Biochemist: The target is dUTP diphosphatase, with this sequence: MRIRYVKTRDVKDPSYGTKGSAGIDFFVPNDLDSFTVYPGNSILIPSGIKVELPDETALIAFNKSGVCTKQFLQVGACVVDSDYRGEIHLHVFNYSNQIQHVNKGQKLVQFLLLPYHQATLIPLLDADFSTTERGEGGFGSTGL

The starting design is a 79-residue minibinder: MTLREGIIAYLRNLRRIARIVAGYPPPVVRAVRAEQRAARRVRRYLDEHGARGDAEQIRLFQDLGRAFDDFKAEVIRAL

Modelled complex:
Amino acid sequence: MRIRYVKTRDVKDPSYGTKGSAGIDFFVPNDLDSFTVYPGNSILIPSGIKVELPDETALIAFNKSGVCTKQFLQVGACVVDSDYRGEIHLHVFNYSNQIQHVNKGQKLVQFLLLPYHQATLIPLLDADFSTTERGEGGFGSTGL
Amino acid sequence: MTLREGIIAYLRNLRRIARIVAGYPPPVVRAVRAEQRAARRVRRYLDEHGARGDAEQIRLFQDLGRAFDDFKAEVIRAL
Repeated sequence: MRIRYVKTRDVKDPSYGTKGSAGIDFFVPNDLDSFTVYPGNSILIPSGIKVELPDETALIAFNKSGVCTKQFLQVGACVVDSDYRGEIHLHVFNYSNQIQHVNKGQKLVQFLLLPYHQATLIPLLDADFSTTERGEGGFGSTGL
Repeated sequence: MTLREGIIAYLRNLRRIARIVAGYPPPVVRAVRAEQRAARRVRRYLDEHGARGDAEQIRLFQDLGRAFDDFKAEVIRAL
């Protein structure tokens, strides 16, 4: 399974941190100065990355533990669908009462590649519908 | 955007994530639902109080962060 990607900004390549890591680290682009995240706010940071995901997969965003606990920054729930070709954005919440900074080159968010299933829906005529030993009996025992 | 606007978007995306993992093992499904509950508590706080930055706000977001990390751990076990 492969993810092909392009960089649209001066940014470190996305990478797994270790061989045992399930998550792909994404970095803040270097062509951006630090972001100020004011108390009571969240921001979207452009990642400088576009991806080609395998069919029936999605990228799901997760926290980097040190960022969340030490900087009071929560990563937003983010989904990248397999057909999305735009720039991925990194969402962070400042839930403290202090100004927080997100620095260029910072390892900010981790994405996991998740498989999912999308079924093909095939309409049938009644005459073609299959039966089983259970049949239509699933409701009868409960007083339907 | 404000924290309130952010948490609304967070919950919208979490519904999409819940659909993606609906066929995953029960511990994964339970973990994403626990995260939804934690995010809804944050939403209720922000609806009632606004973004005050007080100890309760911080605790609710840290609870959400723990639920988020628990969901991540369950996803990793299932992969």

Where does it sit?

Structural biologist: Its first and third helices cover a largely hydrophobic stretch of target strands and loops, including F62, A77, V79, F93, Y95 and L112. All structures and binding effects here are computed predictions, not measurements.

Biochemist: The first candidate makes G53P and K72H in the binder. Loop residue G53 grazes target S96 and N97, while K72, in helix 3, lies against F62 and L112 and hydrogen-bonds to Q110. Is the pair predicted to help or hurt binding?

Structural biologist: Neither, so the start stays. P53 rests on N97 and H72 keeps only F62, so the other lysine contacts may be dispensable.

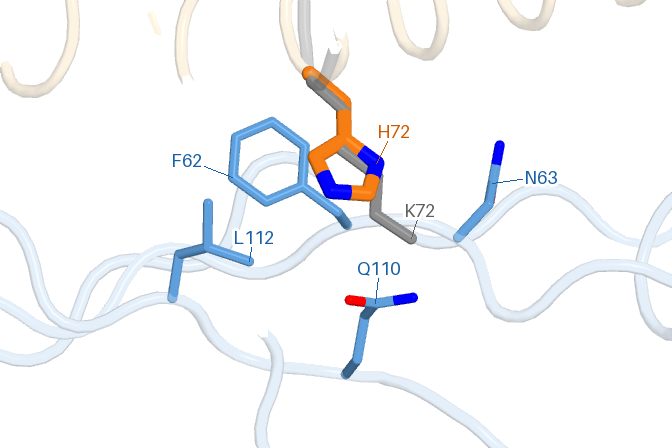
K72H near target F62, Q110 and L112, with the old side chain gray, the new one orange and target residues blue. Dashes in these pictures mark polar contacts in a single prediction; the description keeps to bonds found in a majority of the models.

Biochemist: Next come Y24E and F61L. Binder Y24, in a loop, hydrogen-bonds to the backbone of target P115, and F61, in helix 3, meets F93 and Y95. Are they expected to enhance or reduce affinity?

Structural biologist: To reduce it greatly, and no reliable complex emerges. Losing either aromatic ring could be responsible.

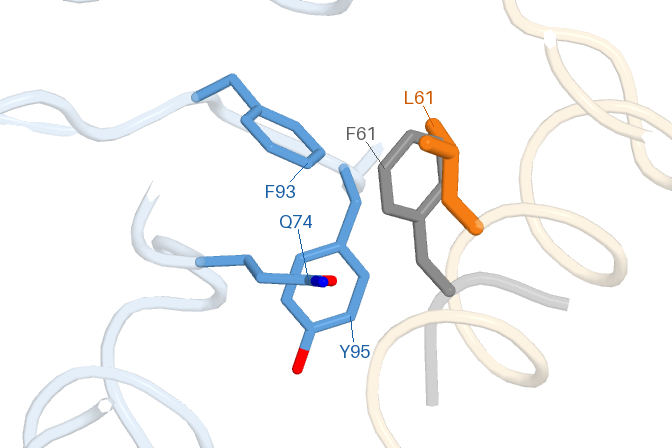
F61L beside target Q74, F93 and Y95.

Biochemist: Evaluate Q62R with I76V, both in helix 3. Q62 touches target Y95, and I76 touches A22 and L112. Better, worse or equivalent?

Structural biologist: A better binder by prediction, and now the best design so far. R62 reaches F72 as well as Y95, while V76 keeps only A22. Arginine's long, flat-ended side chain may suit those rings, though neither substitution is isolated.

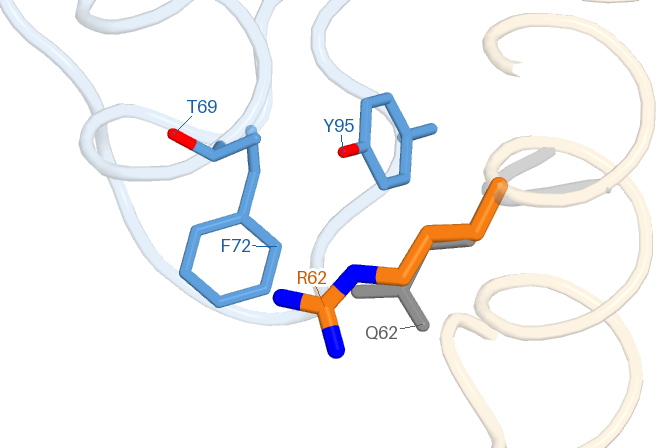
Q62R with target T69, F72 and Y95.

Biochemist: On that background, take F61W and F68M. Binder F61 now contacts target Q74, F93 and Y95, and F68, along the same helix, contacts F62, N63 and V75. Improvement or regression?

Structural biologist: A predicted improvement, and both are carried forward. W61 keeps the same partners, M68 gives up V75, and binder Y10 gains a hydrogen bond to Q74. The broader ring or the flexible methionine may fit more snugly.

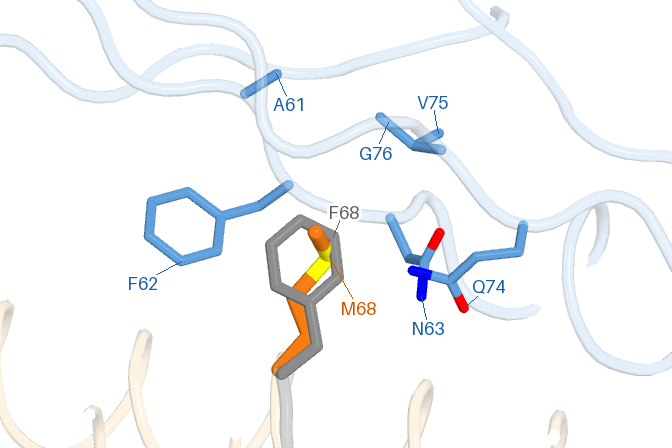
F68M among target F62, N63 and V75.

Biochemist: Do D69Q and K72Q help or hurt? In helix 3, D69 only brushes target N63, while K72 meets F62 and L112 and bonds to Q110.

Structural biologist: Neither, in the prediction, so they are not kept. Q69 finds no lasting partner, and Q72 retains those contacts, suggesting that the positive charge is unnecessary.

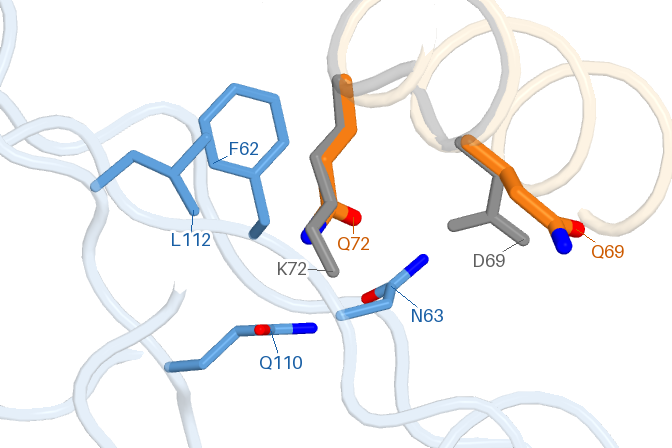
K72Q and D69Q near target F62, N63, Q110 and L112.

Biochemist: What about I7M and E35Q? I7, in helix 1, skims target F93, and E35, in helix 2, has no consistent target partner. Enhancing or reducing?

Structural biologist: Expected to be neither. Both remain peripheral, which probably explains it. Binder Y10 loses its bond to Q74 at no evident cost.

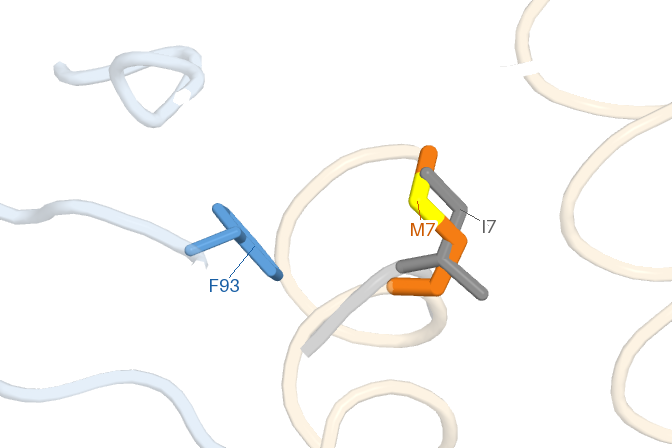
I7M beside target F93.

Biochemist: Evaluate M1Q with W61T. The binder's M1 makes a backbone hydrogen bond with target S42 and leans on H91, and W61 lies against Q74, F93 and Y95.

Structural biologist: A much worse binder, by prediction. Q1 adds hydrogen bonds to S42 and H91, but T61 reaches only Y95. Threonine probably leaves the aromatic patch uncovered, and it also favors helices poorly.

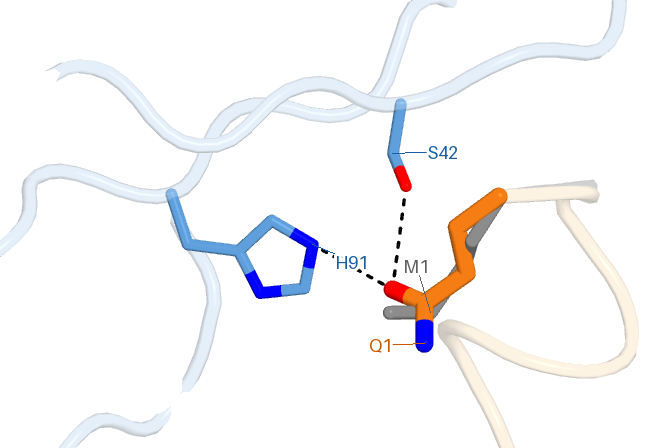
M1Q with target S42 and H91.

Biochemist: Are Y10H and I20K, in helix 1, an improvement or a regression? Y10 bonds to target Q74 and covers G76, A77 and F93, while I20 touches Y116.

Structural biologist: They are predicted to be on par. H10 loses Q74 and F93 but bonds to the A77 backbone. K20 adds A58, V79 and a salt bridge with D81. Gains and losses may cancel.

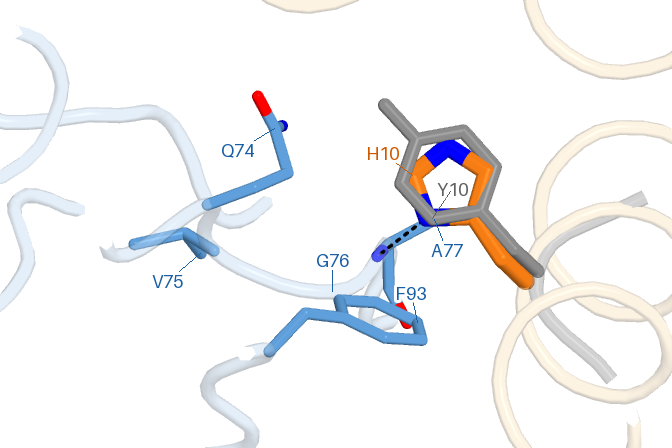
Y10H near target Q74, G76, A77 and F93.

Biochemist: Do M1Y and I20M help or hurt? Again, M1 engages target S42 and H91, and I20 engages Y116.

Structural biologist: Neither, as modelled. Y1 keeps the backbone bond and trades H91 for L44, and M20 adds A58 and L114. Binder V21 and Y24 also reach L114 while V75 leaves it, so the packing may simply be redistributed.

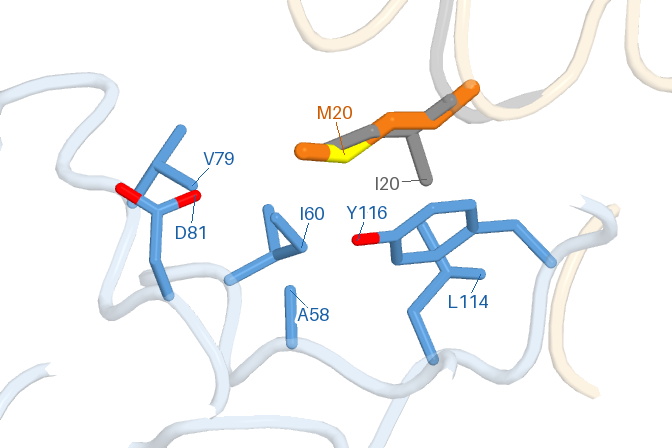
I20M among target A58, L114 and Y116.

Biochemist: Now M1L, at that same spot by S42 and H91, with L64S. L64, in helix 3, has only a glancing contact with target Q74. Enhancing or reducing?

Structural biologist: Expected to be reducing. L1 holds S42 but loses H91, while S64 and the backbone of binder G65 bond to Q74. The tyrosine variant also lost H91 and held level, so I suspect that serine removes packing within the binder, though the contacts don't settle it.

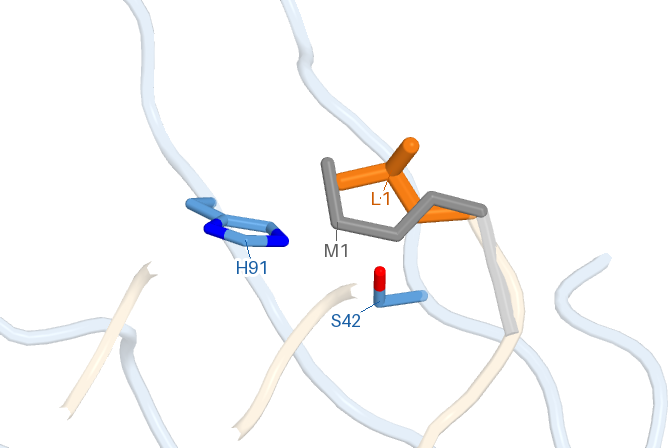
M1L beside target S42 and H91.

Biochemist: Evaluate G6D with D69G. G6, in helix 1, just reaches target F93, and D69 just reaches N63.

Structural biologist: Equivalent, in the prediction. D6 bonds to S42 and rests on F93, and G69 has no regular partner. Binder M1 loses H91 and L3 loses N41, perhaps offsetting the gain.

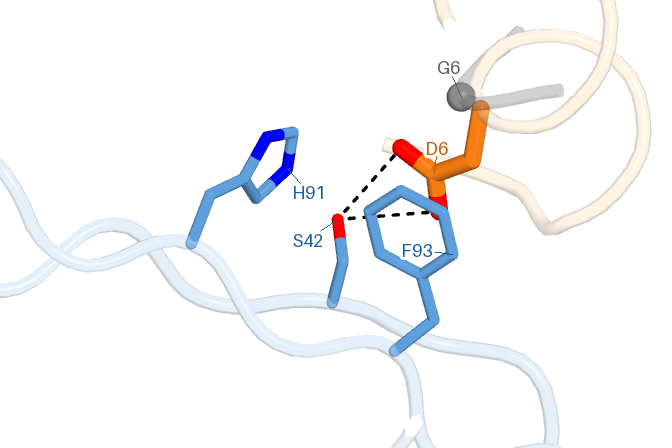
G6D near target S42, H91 and F93.

Biochemist: Improvement or regression for I17P with K72L? I17, in helix 1, nestles against target I60, A77 and V79, and K72 against F62, Q110 and L112.

Structural biologist: A large predicted regression, without a trustworthy binding mode. Proline lacks the amide hydrogen a helix needs and probably distorts this hydrophobic contact, although L72 may contribute.

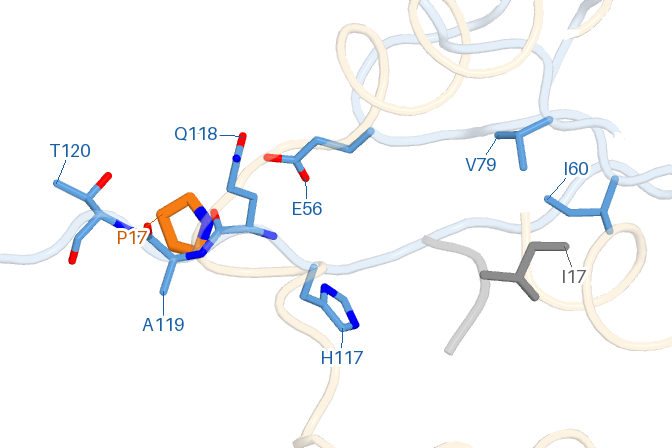
I17P, with the variant laid onto the earlier design's pose, near target I60 and V79.

Biochemist: Do L3H and A51G help or hurt? L3, early in helix 1, shares a backbone hydrogen bond with target G40 and also touches N41 and F93. Loop residue A51 grazes G40.

Structural biologist: Neither is the prediction. G51 stays marginal. H3 keeps leucine's contacts, adds Y95 and bonds to the N41 and N94 backbones. However, hydrogen bonds from binder Y10, Q57 and R62 to target Q74, Y95 and T69, respectively, disappear, which may even things out.

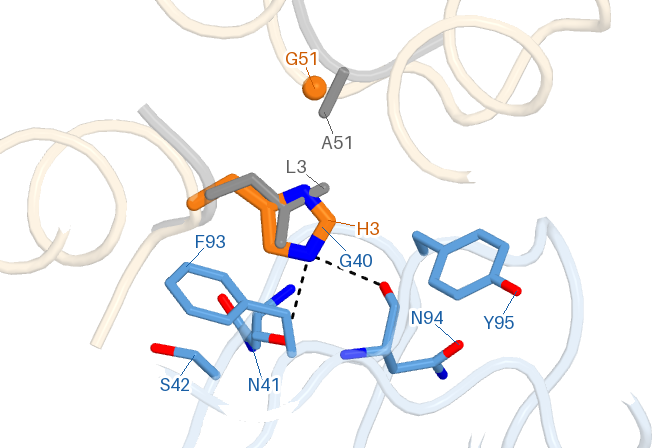
L3H and A51G with target G40, N41, F93, N94 and Y95.

Biochemist: Next are R16E and G65A. R16, in helix 1, lies on target V79 and forms a salt bridge with D81. G65, in helix 3, sits lightly by N63, C68 and Q74. Enhancing or reducing?

Structural biologist: Expected to be neither, even though E16 puts a negative charge near D81. It keeps V79, and A65 stays in light contact. The salt bridge seems to contribute little, perhaps because water screens it.

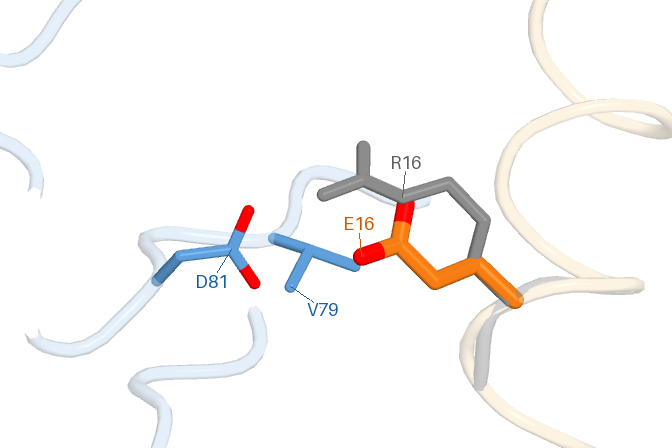
R16E beside target V79 and D81.

Biochemist: Evaluate G65S with D69A, where the old residues make only those faint contacts around target N63.

Structural biologist: Computed to be equivalent. S65 bonds to Q74, and A69 has no persistent contact. The new bond may merely replace one to water.

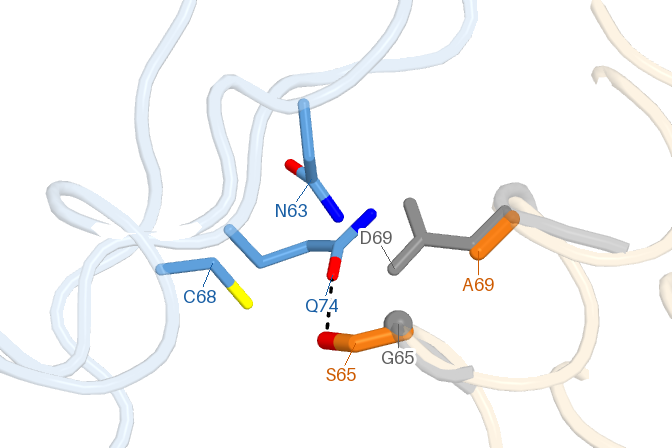
G65S and D69A near target N63, C68 and Q74.

Biochemist: Are L3V and the reversion V76I an improvement or a regression? L3 contacts target G40, N41 and F93, and V76 contacts A22.

Structural biologist: Neither; they are predicted to perform on par. V3 preserves the contacts and backbone bond, and I76 regains L112. That hints that R62 supplied the earlier gain, though V3 clouds the comparison.

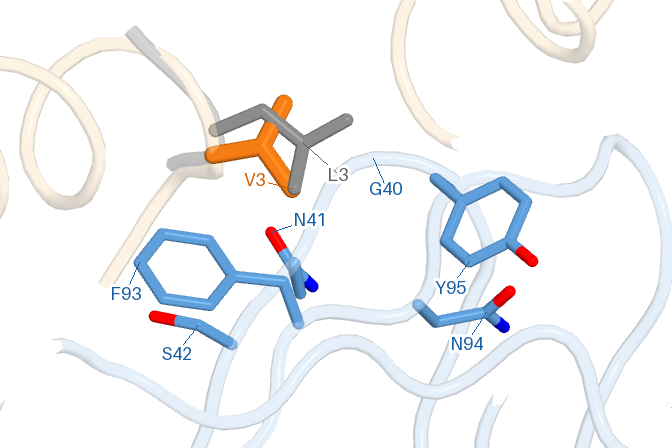
L3V with target G40, N41 and F93.

Biochemist: Do I58G and K72N help or hurt? I58, in helix 3, lies against target F72, Y95 and S96, and binder K72 against F62, Q110 and L112.

Structural biologist: They are predicted to hurt badly, leaving no dependable complex. Glycine removes a hydrophobic side chain and probably loosens the helix. The short asparagine could add to the damage.

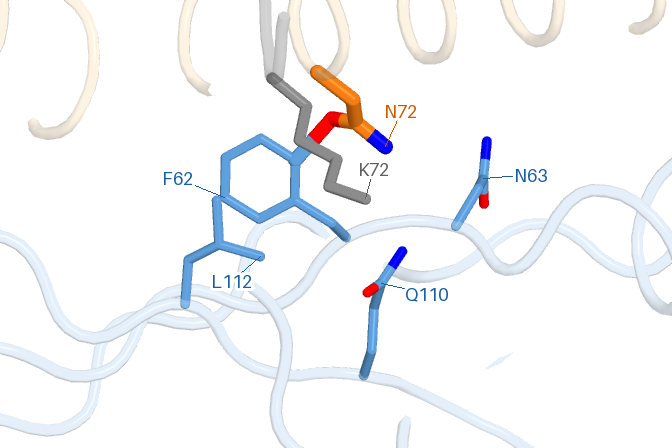
K72N near target F62, Q110 and L112.

Biochemist: Consider Y10F with N13R, in helix 1. Y10 bonds to target Q74 and covers G76, A77 and F93, while N13 sits on A77 and bonds to its backbone. Enhancing or reducing?

Structural biologist: Expected to be strongly reducing, and the binder cannot be placed with confidence. Other candidates lose the Q74 bond harmlessly, so the likelier cause is a bulky arginine where asparagine fits closely.

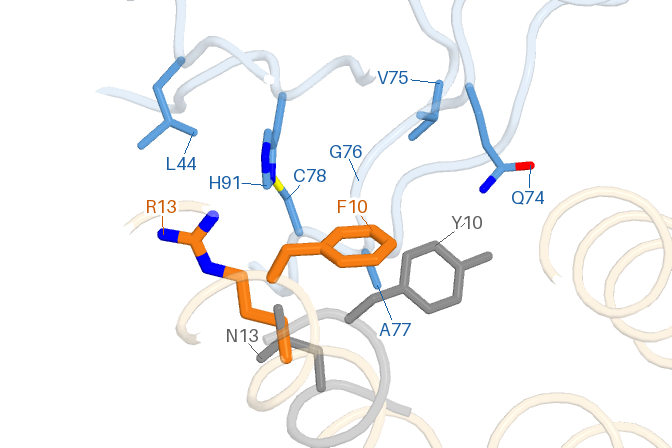
Y10F and N13R near target Q74, G76 and A77.

Biochemist: Evaluate W61F with K72M. W61 meets target Q74, F93 and Y95, and K72 meets F62, L112 and its hydrogen-bond partner Q110.

Structural biologist: Equivalent, by prediction. Both keep their neighbors, although M72 lacks the hydrogen bond and binder Y10 loses its bond to Q74. Either ring seems adequate at 61, which hints, without isolating it, that M68 mattered earlier.

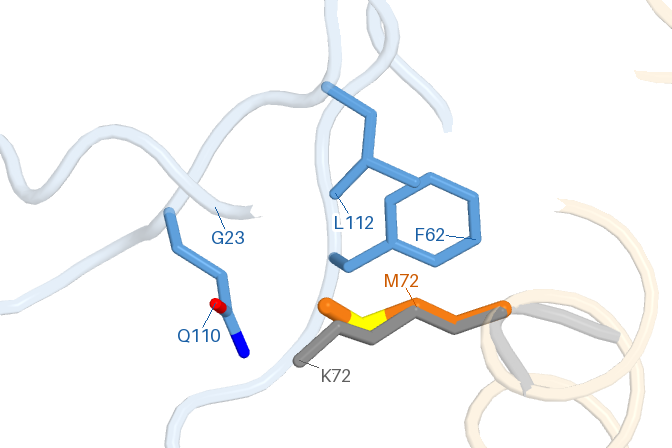
K72M among target F62, Q110 and L112.

Biochemist: Which design is best overall?

Structural biologist: The one carrying F61W, Q62R, F68M and I76V, predicted to bind far better than the start, with a confidently modelled interface: MTLREGIIAYLRNLRRIARIVAGYPPPVVRAVRAEQRAARRVRRYLDEHGARGDAEQIRLWRDLGRAMDDFKAEVVRAL

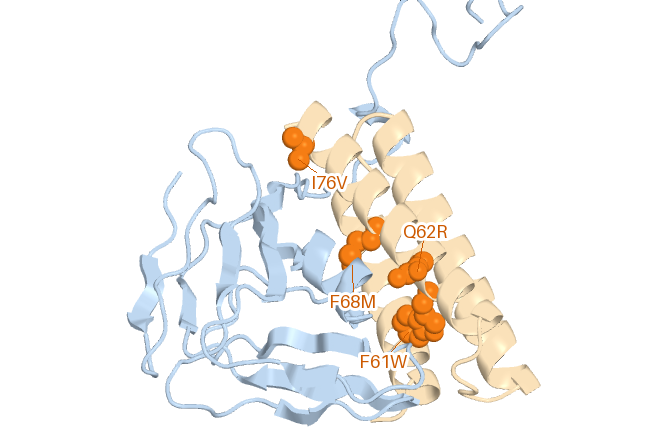
The final complex, with the target pale blue, the binder pale orange and side chains that differ from the start as orange spheres.

Biochemist: What does this target want from a binder?

Structural biologist: The predictions favor two intact helices covering its hydrophobic surface, though paired substitutions make each assignment an inference. In helix 3, they favor an aromatic at 61 against target F93 and Y95, a hydrophobic residue at 58 and arginine at 62 by F72 and Y95, and methionine at 68 by F62. Binder position 72 accepts lysine, glutamine, methionine or histidine.

In helix 1, they favor a ring at 10 over target G76 and A77, a compact hydrogen-bonding residue at 13 for the A77 backbone, and a hydrophobic residue at 17 against I60 and V79. Binder positions 1 and 3 supply backbone bonds to S42 and G40 with varied side chains, and 20, 65 and 69 look permissive.

The predictions argue against proline at 17, glycine at 58, bulk at 13 and a nonaromatic residue at 61, and suggest caution about replacing binder Y24 or L64. Extra hydrogen bonds and salt bridges bring no clear predicted gain, and seem a poor trade for hydrophobic packing.